Mutations in an antibody Fv against a Mycoplasmopsis thioredoxin domain-containing protein

The target is a thioredoxin domain-containing protein from Mycoplasmopsis: MKEVIWKEIEPIIYNEHNKDTIYFLEFISKWNQEWKVMNKIIQKVEEYFKNNNKVVFLQIDADESSLFNNLNSNFEVIRIPTHIIMVNKKIIFKGYDNYPKEIFIDVITNILN

The starting Fv, with heavy (H:) and light (L:) chains each numbered sequentially, is: VH: QVQLQQSGPELVRPGASVKMSCKASGYDISIYFMHWVKQRPGQALEWIGMIMLLIDQTTLNQKFRGKATLNVDKSSNTAYMQLSSLTSEDSAVYYCARRSLGDAYWGQGTTLTVSS VL: DIQMTQSPASLSASVGETVTITCRASENINNQLTWYQQKQGKSPQLLVYNANNLAEGVPSRFSGSGSGTQFSLKINSLQPEDFGGYFCQHTGKKPWTFGGGTKLEVK

Predicted starting complex, target first:
């Protein structure tokens, strides 16, 4: 999963030319290791979609981005990790729990098809 | 163990509406898509649509728009389908199914008979 | 809508024989094809997902193949419990339509 800087990726995600791109955003932190369990699961989801260039997986540092506990953010990153699936500037999925890969695959597949 | 228990058979008049249920046990119904499928003898199965409460998403086959309405009640762990303006073409067995990659759990089916 | 053409509609075979059932999609669905078994009066059971992956608990005598528009379900060395209905479903572009089914009967 590619780690990105939020200030650099945000204009790309919200660009009209990318309205059909599905973004999976994983918010992580350097101060704990708990997100690594879900990172393994998300890697399997990324592998499932590897041949689909409309599905993009990004890892974002919640502290560096200033999004952690930011009450003005629609992402509501209040735990690490936070899982976001979005398309066309709209958040479709927001979750904090350990989910089986099938949940993410089903949500993304519903958007694609 | 995942199980889907559907409501019993229905006998209804043309023009009426019917609401059938699909009670889930062994998992939280709100976090998976619930599918609905129509089966008439001698015809292919028809996908009616699906619903996932977690993401507030309902999708219907265009053929069933205006005919079927899908709902999920998290507190009772039960999915519902309502069929309106019933005709003899609506007489069928209706299945609910939790379908995901690599898994499928089907209810036992609800038989609907629309008699004139 | 994507139409699924399944063949044959019925098939007679003996225990121990190998049979093949096919589904053709009217347009490309990549590998997004599922096979189900349905015994008379029962709900469907998953056999194969994504064209060639066996569901958990499905005997290895079942295999799926194909991609694009042509797909097959092969059953090696038929067992008595294998007789019944079989059908495919795609999960390409919605709606997610089914094949017409195949009735596999004992000869």
């Amino acid at each position: 999963m590619k780690e990105v800087i939020w200030k650099e990726i945000e204009p790309i995600i919200y660009n009209e030319h990318n309205k059909d791109t599905i973004y999976f955003l994983e918010f992580i932190s350097k101060w704990n290791q708990e997100w690594k369990v879900m990172n393994k699961i998300i890697q399997k989801v990324e592998e499932y979609f590897k041949n689909n260039n409309k599905v993009v997986f990004l890892q974002i540092d919640a502290d560096e981005s200033s999004l952690f506990n930011n009450l003005n953010s629609n992402f509501e990153v209040i735990r690490i990790p936070t899982h976001i699936i979005m398309v066309n500037k709209k958040i479709i999925f927001k979750g904090y729990d350990n989910y089986p890969k099938e949940i993410f695959i089903d949500v993304i597949t519903n958007i694609l098809n | 163990q995942v199980q889907l228990q559907q409501s019993g058979p229905e006998l209804v008049r043309p023009g009426a509406s019917v609401k059938m249920s699909c009670k889930a046990s062994g998992y939280d119904i709100s976090i998976y898509f619930m599918h609905w499928v129509k089966q008439r003898p001698g015809q292919a199965l028809e996908w009616i649509g699906m619903i996932m409460l977690l993401i507030d998403q309902t999708t219907l086959n265009q053929k069933f728009r205006g005919k079927a309405t899908l709902n999920v009640d998290k507190s009772s762990n039960t999915a519902y389908m309502q069929l309106s303006s019933l005709t003899s073409e609506d007489s069928a067995v209706y299945y609910c199914a939790r379908r995901s990659l690599g898994d499928a759990y089907w209810g036992q089916g609800t038989t609907l008979t629309v008699s004139s | 809508d994507i139409q699924m053409t399944q063949s044959p509609a019925s098939l007679s075979a003996s225990v121990g024989e190998t049979v093949t059932i096919t589904c053709r999609a009217s347009e490309n669905i990549n590998n997004q094809l599922t096979w189900y078994q349905q015994k008379q009066g029962k709900s469907p059971q998953l056999l194969v997902y994504n064209a060639n992956n066996l569901a958990e608990g499905v005997p290895s005598r079942f295999s799926g193949s194909g991609s694009g528009t042509q797909f097959s379900l092969k059953i090696n060395s038929l067992q008595p419990e294998d007789f019944g209905g079989y059908f495919c479903q795609h999960t390409g572009k919605k709606p997610w339509t089914f094949g017409g089914g195949t009735k596999l009967e004992v000869k």

All structures and effects on binding described here come from a prediction model, and none from a laboratory measurement.

Candidate 1 carries F to Y at position H:33 and S to I at H:100, and is flagged for a large predicted affinity loss. Originally, H:F33 rests against target D106 and N110, and H:S100 grazes E102 and D106 (unprefixed residues are the target's). The variant cannot be placed reliably, so its contacts are unknown.

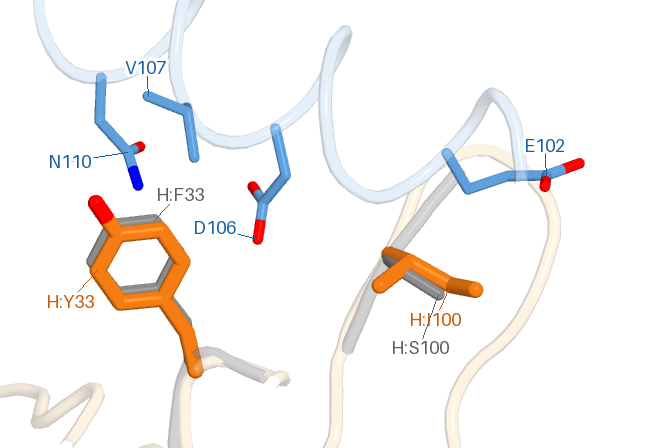
F to Y at H:33 and S to I at H:100 are shown near E102, D106, V107 and N110, with old side chains gray, new ones orange and target residues blue. Each close-up shows one of several predicted models, with close polar atoms joined by dashes; only those that persist from model to model count as bonds in the text.

With candidate 2, L to G at H:54 and G to N at L:92, predicted binding worsens sharply. H:L54 lies against F93, and L:G92 just reaches N113. No dependable complex emerges, possibly because glycine gives up the hydrophobic contact with F93.

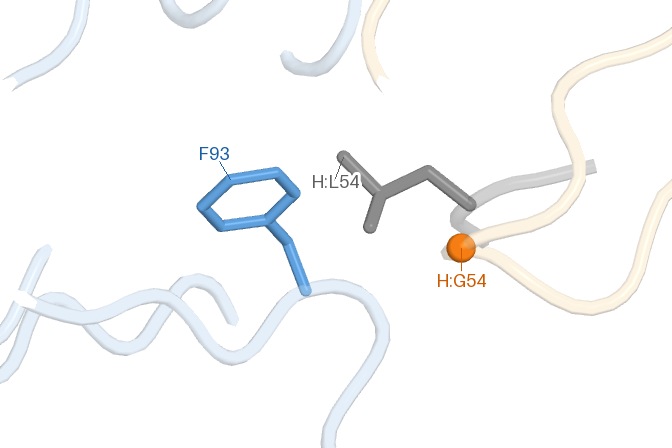
L to G at H:54 is shown beside target F93.

Candidate 3, T to I at H:58 and L to H at H:101, performs better than the start in the model and becomes the working design. The histidine, in CDR-H3, keeps leucine's contacts with Y48 and I105, adds E102, and forms a backbone hydrogen bond to D106. Hydrogen bonds also appear from H:Y32 to E102 and from L:Q32 to N113. A polar ring plausibly suits this partly acidic stretch of helix, although H:58, which has no steady target contact before or after, could contribute indirectly.

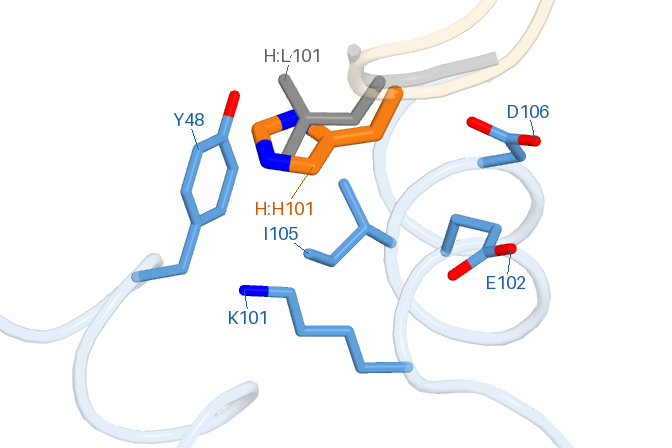
L to H at H:101 is shown among target Y48, K101, E102, I105 and D106.

Candidate 4, I to R at H:31 and N to K at L:50, is flagged for a steep drop in computed affinity. H:I31 only brushes I103, whereas L:N50 touches and hydrogen-bonds to Y48. The variant's placement is uncertain; a long, charged lysine may be unable to reproduce the short amide's bond.

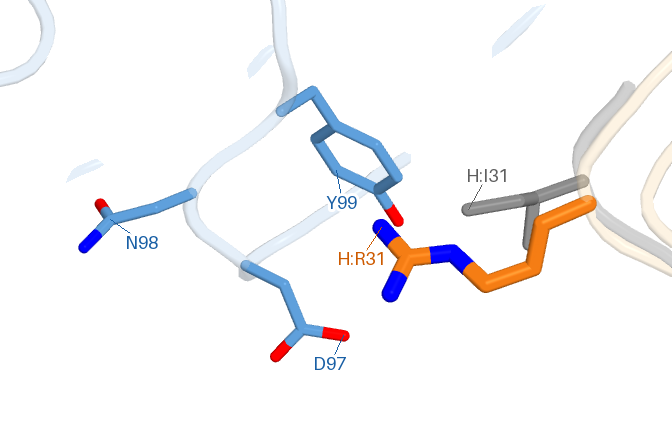
I to R at H:31 is overlaid on the earlier pose near target D97, N98 and Y99.

With candidate 5, I to K at H:55 and N to S at L:50, binding is expected to weaken greatly. No reliable pose results. Lysine would bring a charge to where H:I55 meets hydrophobic F93 and V107, and serine may be too short to reach Y48.

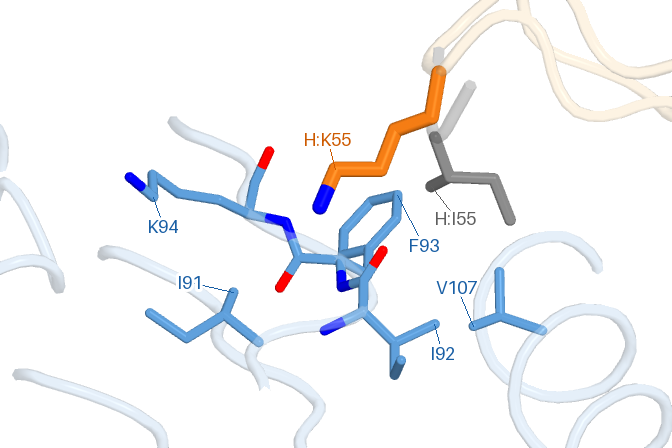
I to K at H:55 is shown with target I92, F93 and V107.

Candidate 6, Y to K at H:32 and K to I at L:94, is predicted to perform far worse than the working design. H:Y32 hydrogen-bonds to E102 and leans on I103, while L:K94 hydrogen-bonds to N110 and N113. The model settles on no clear complex, perhaps because both an aromatic ring and a hydrogen-bonding side chain leave their sites.

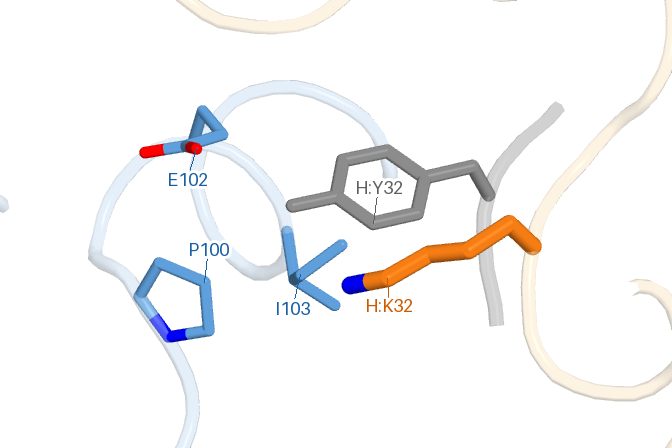
Y to K at H:32 is overlaid on the earlier pose beside target P100, E102 and I103.

Candidate 7, M to I at H:52 and K to Q at L:94, is flagged for a large predicted affinity loss. Its contacts cannot be assigned. Branched isoleucine may fit against V107 less well than flexible methionine, and glutamine may not replace lysine's bonds to N110.

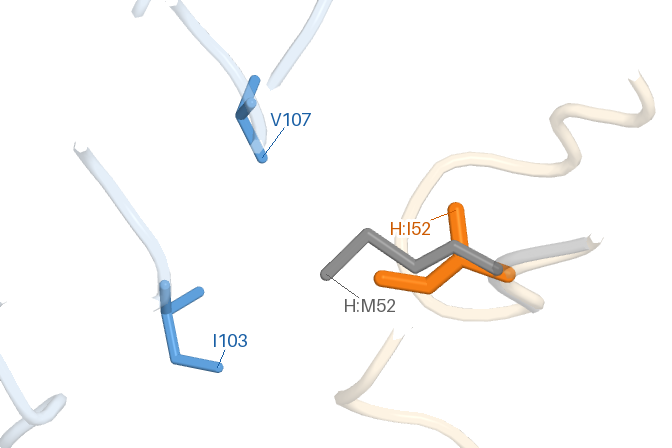
M to I at H:52 is overlaid on the earlier pose near target I103 and V107.

With candidate 8, F to L at H:33 and Q to S at H:57, modelled binding deteriorates severely. Leucine removes the flat ring lying against D106 and N110, and serine shortens a side chain that scarcely reaches N110. Without a trustworthy pose, lost contact around N110 is only a possible cause.

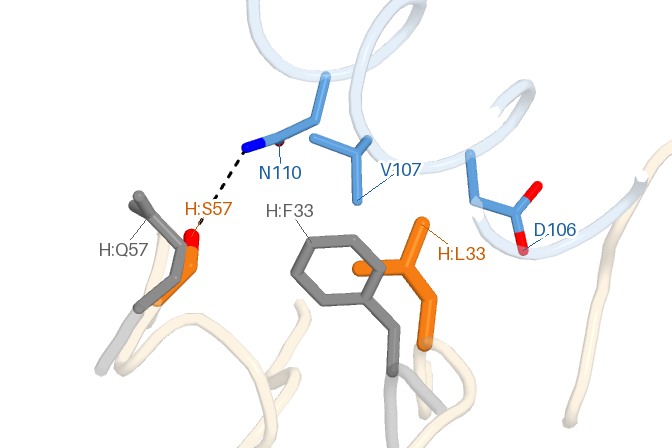
F to L at H:33 and Q to S at H:57 are shown with target D106, V107 and N110.

Candidate 9, M to E at H:52 and L to I at H:54, falls far below the working design in the prediction. The original residues touch V107 and F93, respectively, and the variant finds no convincing placement. A carboxylate on this nonpolar patch is probably costly, though altered branching at H:54 may also matter.

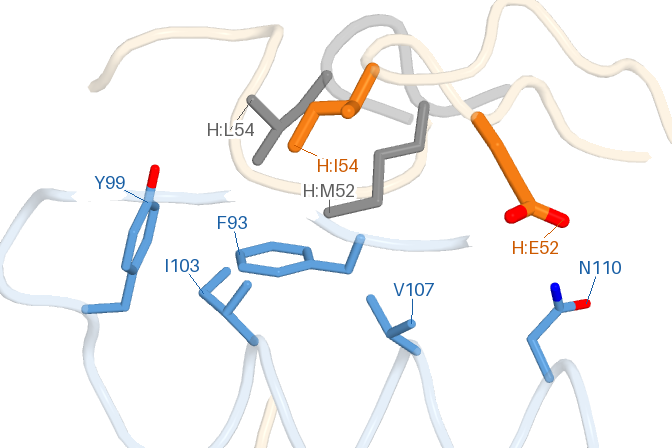
M to E at H:52 and L to I at H:54 are overlaid on the earlier pose near target F93, Y99, I103 and V107.

Candidate 10, H back to L at H:101 and T to Y at L:91, is flagged for a predicted affinity loss. Leucine retains Y48 and I105 but loses the E102 contact and the backbone bond to D106, and the bond from H:Y32 to E102 disappears. New contacts from H:L54 to Y99 and H:S100 to D106 apparently do not compensate. L:91 keeps its backbone bond to N113, so the result suggests a preference for histidine at H:101 without isolating it.

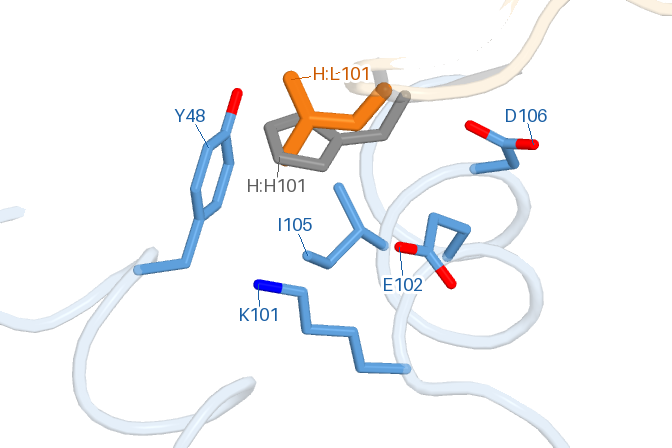
H to L at H:101 is shown among target Y48, E102, I105 and D106.

With candidate 11, Y to W at H:32 and M to G at H:52, predicted binding worsens greatly. Tryptophan spreads over P100, E102 and I103 but lacks tyrosine's hydrogen bond, glycine loses touch with V107, and H:S100 no longer meets E102. These losses seem to outweigh a new contact from H:F33 to V107 and a hydrogen bond from H:Q57 to N110.

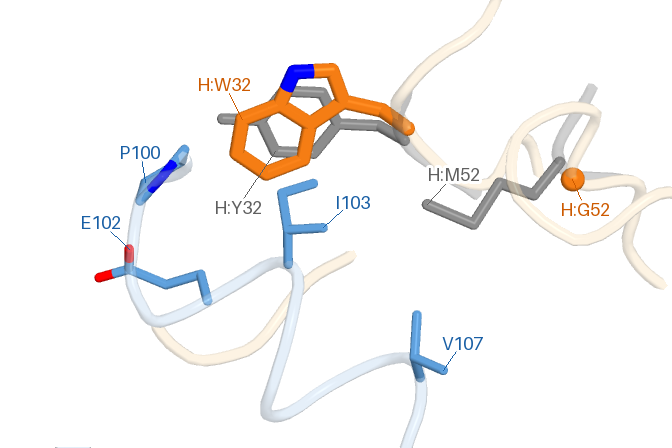
Y to W at H:32 and M to G at H:52 are shown with target P100, E102, I103 and V107.

Candidate 12, H to L at H:101 and K to L at L:94, is computed to fare far worse than the working design. It has no reliable pose. Since leucine at H:101 allows a defined complex in the start and in candidate 10, losing lysine's hydrogen bonds to N110 probably adds to the damage.

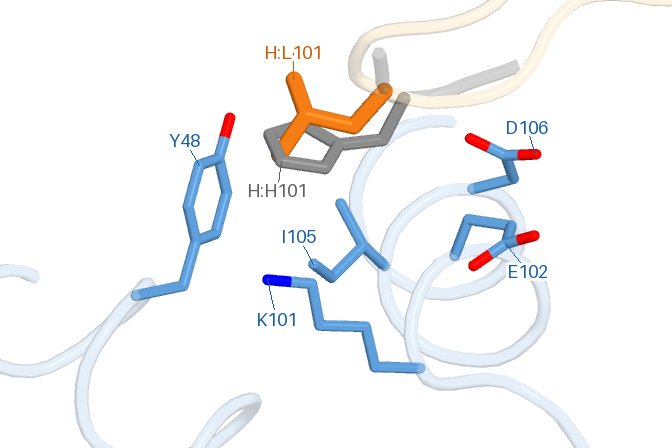
H to L at H:101 is overlaid on the earlier pose among target Y48, E102, I105 and D106.

Candidate 13, Q to R at H:57 and D to S at H:103, is flagged for a predicted affinity gain, and both mutations enter the working design. The longer arginine hydrogen-bonds to N110, which glutamine only skims. Serine makes no steady contact but removes a negative charge near E102, presumably easing repulsion. Either change may explain the gain, which comes despite H:M50 losing its contact with N110 and L:K94 its bond to that side chain.

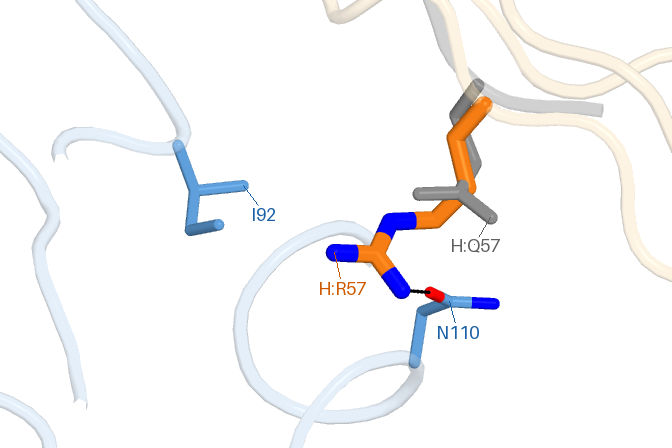
Q to R at H:57 is shown with target I92 and N110.

With candidate 14, F to H at H:33 and G to A at L:92, expected binding falls sharply. The complex is too uncertain to interpret. The smaller, more polar ring may cover D106 and N110 poorly, or alanine may disturb the loop beside N113.

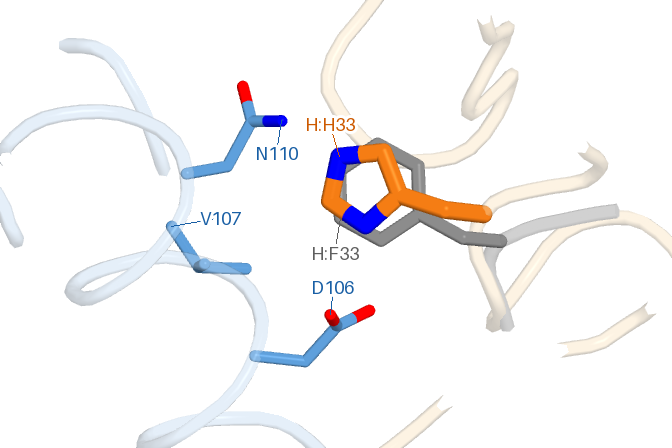
F to H at H:33 is shown near target D106, V107 and N110.

Candidate 15, F to P at H:33 and G to D at L:92, performs far worse than the working design in the model. Proline keeps the D106 contact but loses N110, while aspartate, like glycine, hardly meets N113. H:I55 gains contact with N110, and H:Y32 no longer rests against E102. The outcome is consistent with a need for phenylalanine at H:33, though the aspartate may share responsibility.

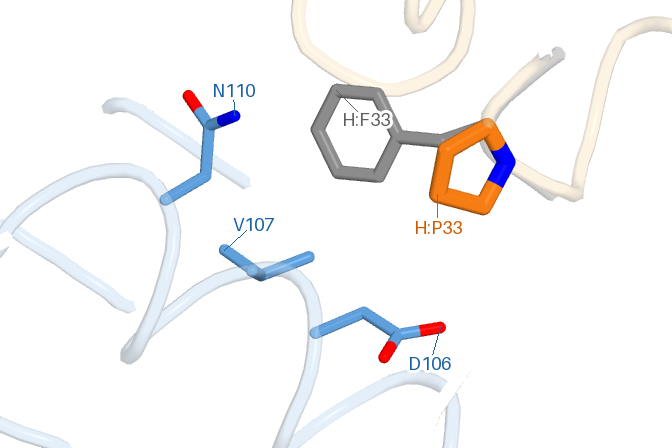
F to P at H:33 is shown near target D106, V107 and N110.

Candidate 16, L to G at H:53 and I to V at L:29, is flagged for a gain in computed affinity and becomes the working design. Neither position contacts the target steadily, before or after. Elsewhere, H:F33 gains V107, H:M50 regains N110, and H:R57 takes over I92 from H:I55. The loops may settle differently, but direct contacts do not explain the result.

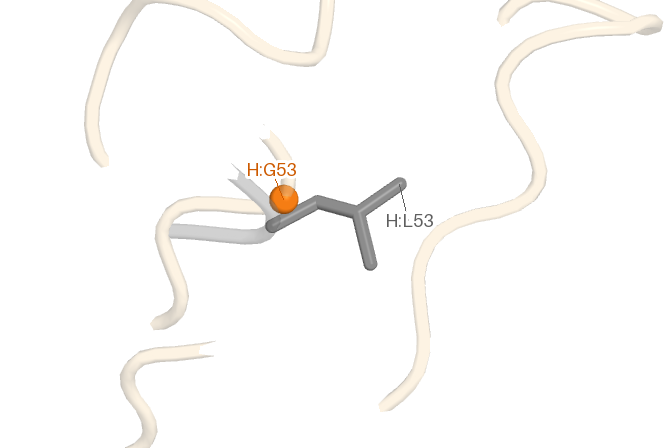
L to G at H:53 is shown, with no target residue close enough to draw.

With candidate 17, Y to M at H:32 and W to L at L:96, predicted binding weakens greatly. H:Y32 bonds to E102 and touches I103, while L:W96 lies against T109 and bonds to the N113 backbone. Neither replacement has a ring or a side-chain hydrogen-bond donor, which may be why no credible pose forms.

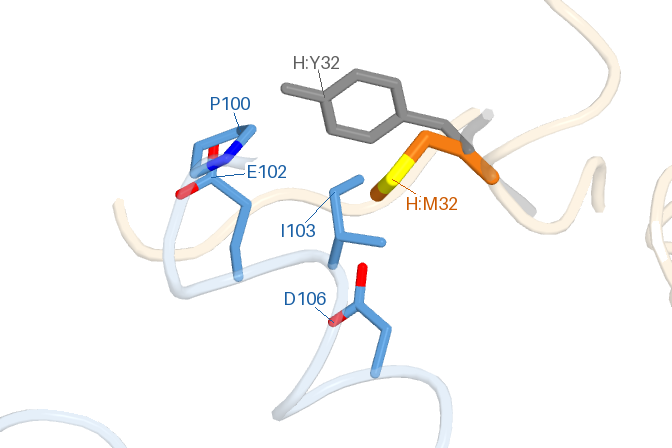
Y to M at H:32 is overlaid on the earlier pose near target P100, E102, I103 and D106.

The best design overall is candidate 16, which also carries the mutations of candidates 3 and 13. Its interface is confidently modelled, and it is predicted to bind far better than the start: VH: QVQLQQSGPELVRPGASVKMSCKASGYDISIYFMHWVKQRPGQALEWIGMIMGLIDRITLNQKFRGKATLNVDKSSNTAYMQLSSLTSEDSAVYYCARRSHGSAYWGQGTTLTVSS VL: DIQMTQSPASLSASVGETVTITCRASENVNNQLTWYQQKQGKSPQLLVYNANNLAEGVPSRFSGSGSGTQFSLKINSLQPEDFGGYFCQHTGKKPWTFGGGTKLEVK

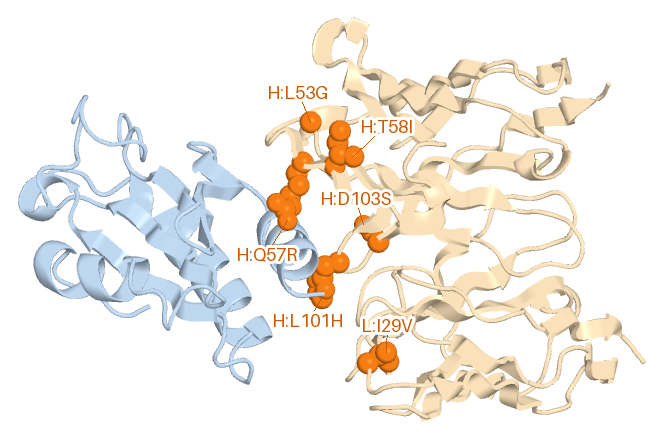
The final complex is shown with the target pale blue, the binder pale orange and side chains that differ from the start as orange spheres.

The predictions favor hydrophobic side chains against target F93, Y99 and V107, supplied by H:M52, H:L54 and H:I55, and aromatic ones along the helix: H:Y32 at E102 and I103, H:F33 across D106, V107 and N110, and L:W96 at T109. They also favor hydrogen-bonding partners, with H:S100 and H:H101 at D106, H:R57, H:T59 and L:K94 at N110, L:N50 and L:Q32 at Y48, and CDR-L3 around N113. Off the direct interface, the favored design has H:G53, H:I58 and L:V29.

Because mutations come in pairs, preferences at single positions remain inferences. The predictions argue against charges on the hydrophobic patch, an acidic residue near E102, glycine at H:52 or H:54, and replacing H:Y32, H:F33, H:M52, L:N50, L:G92 or L:K94, even with similar residues.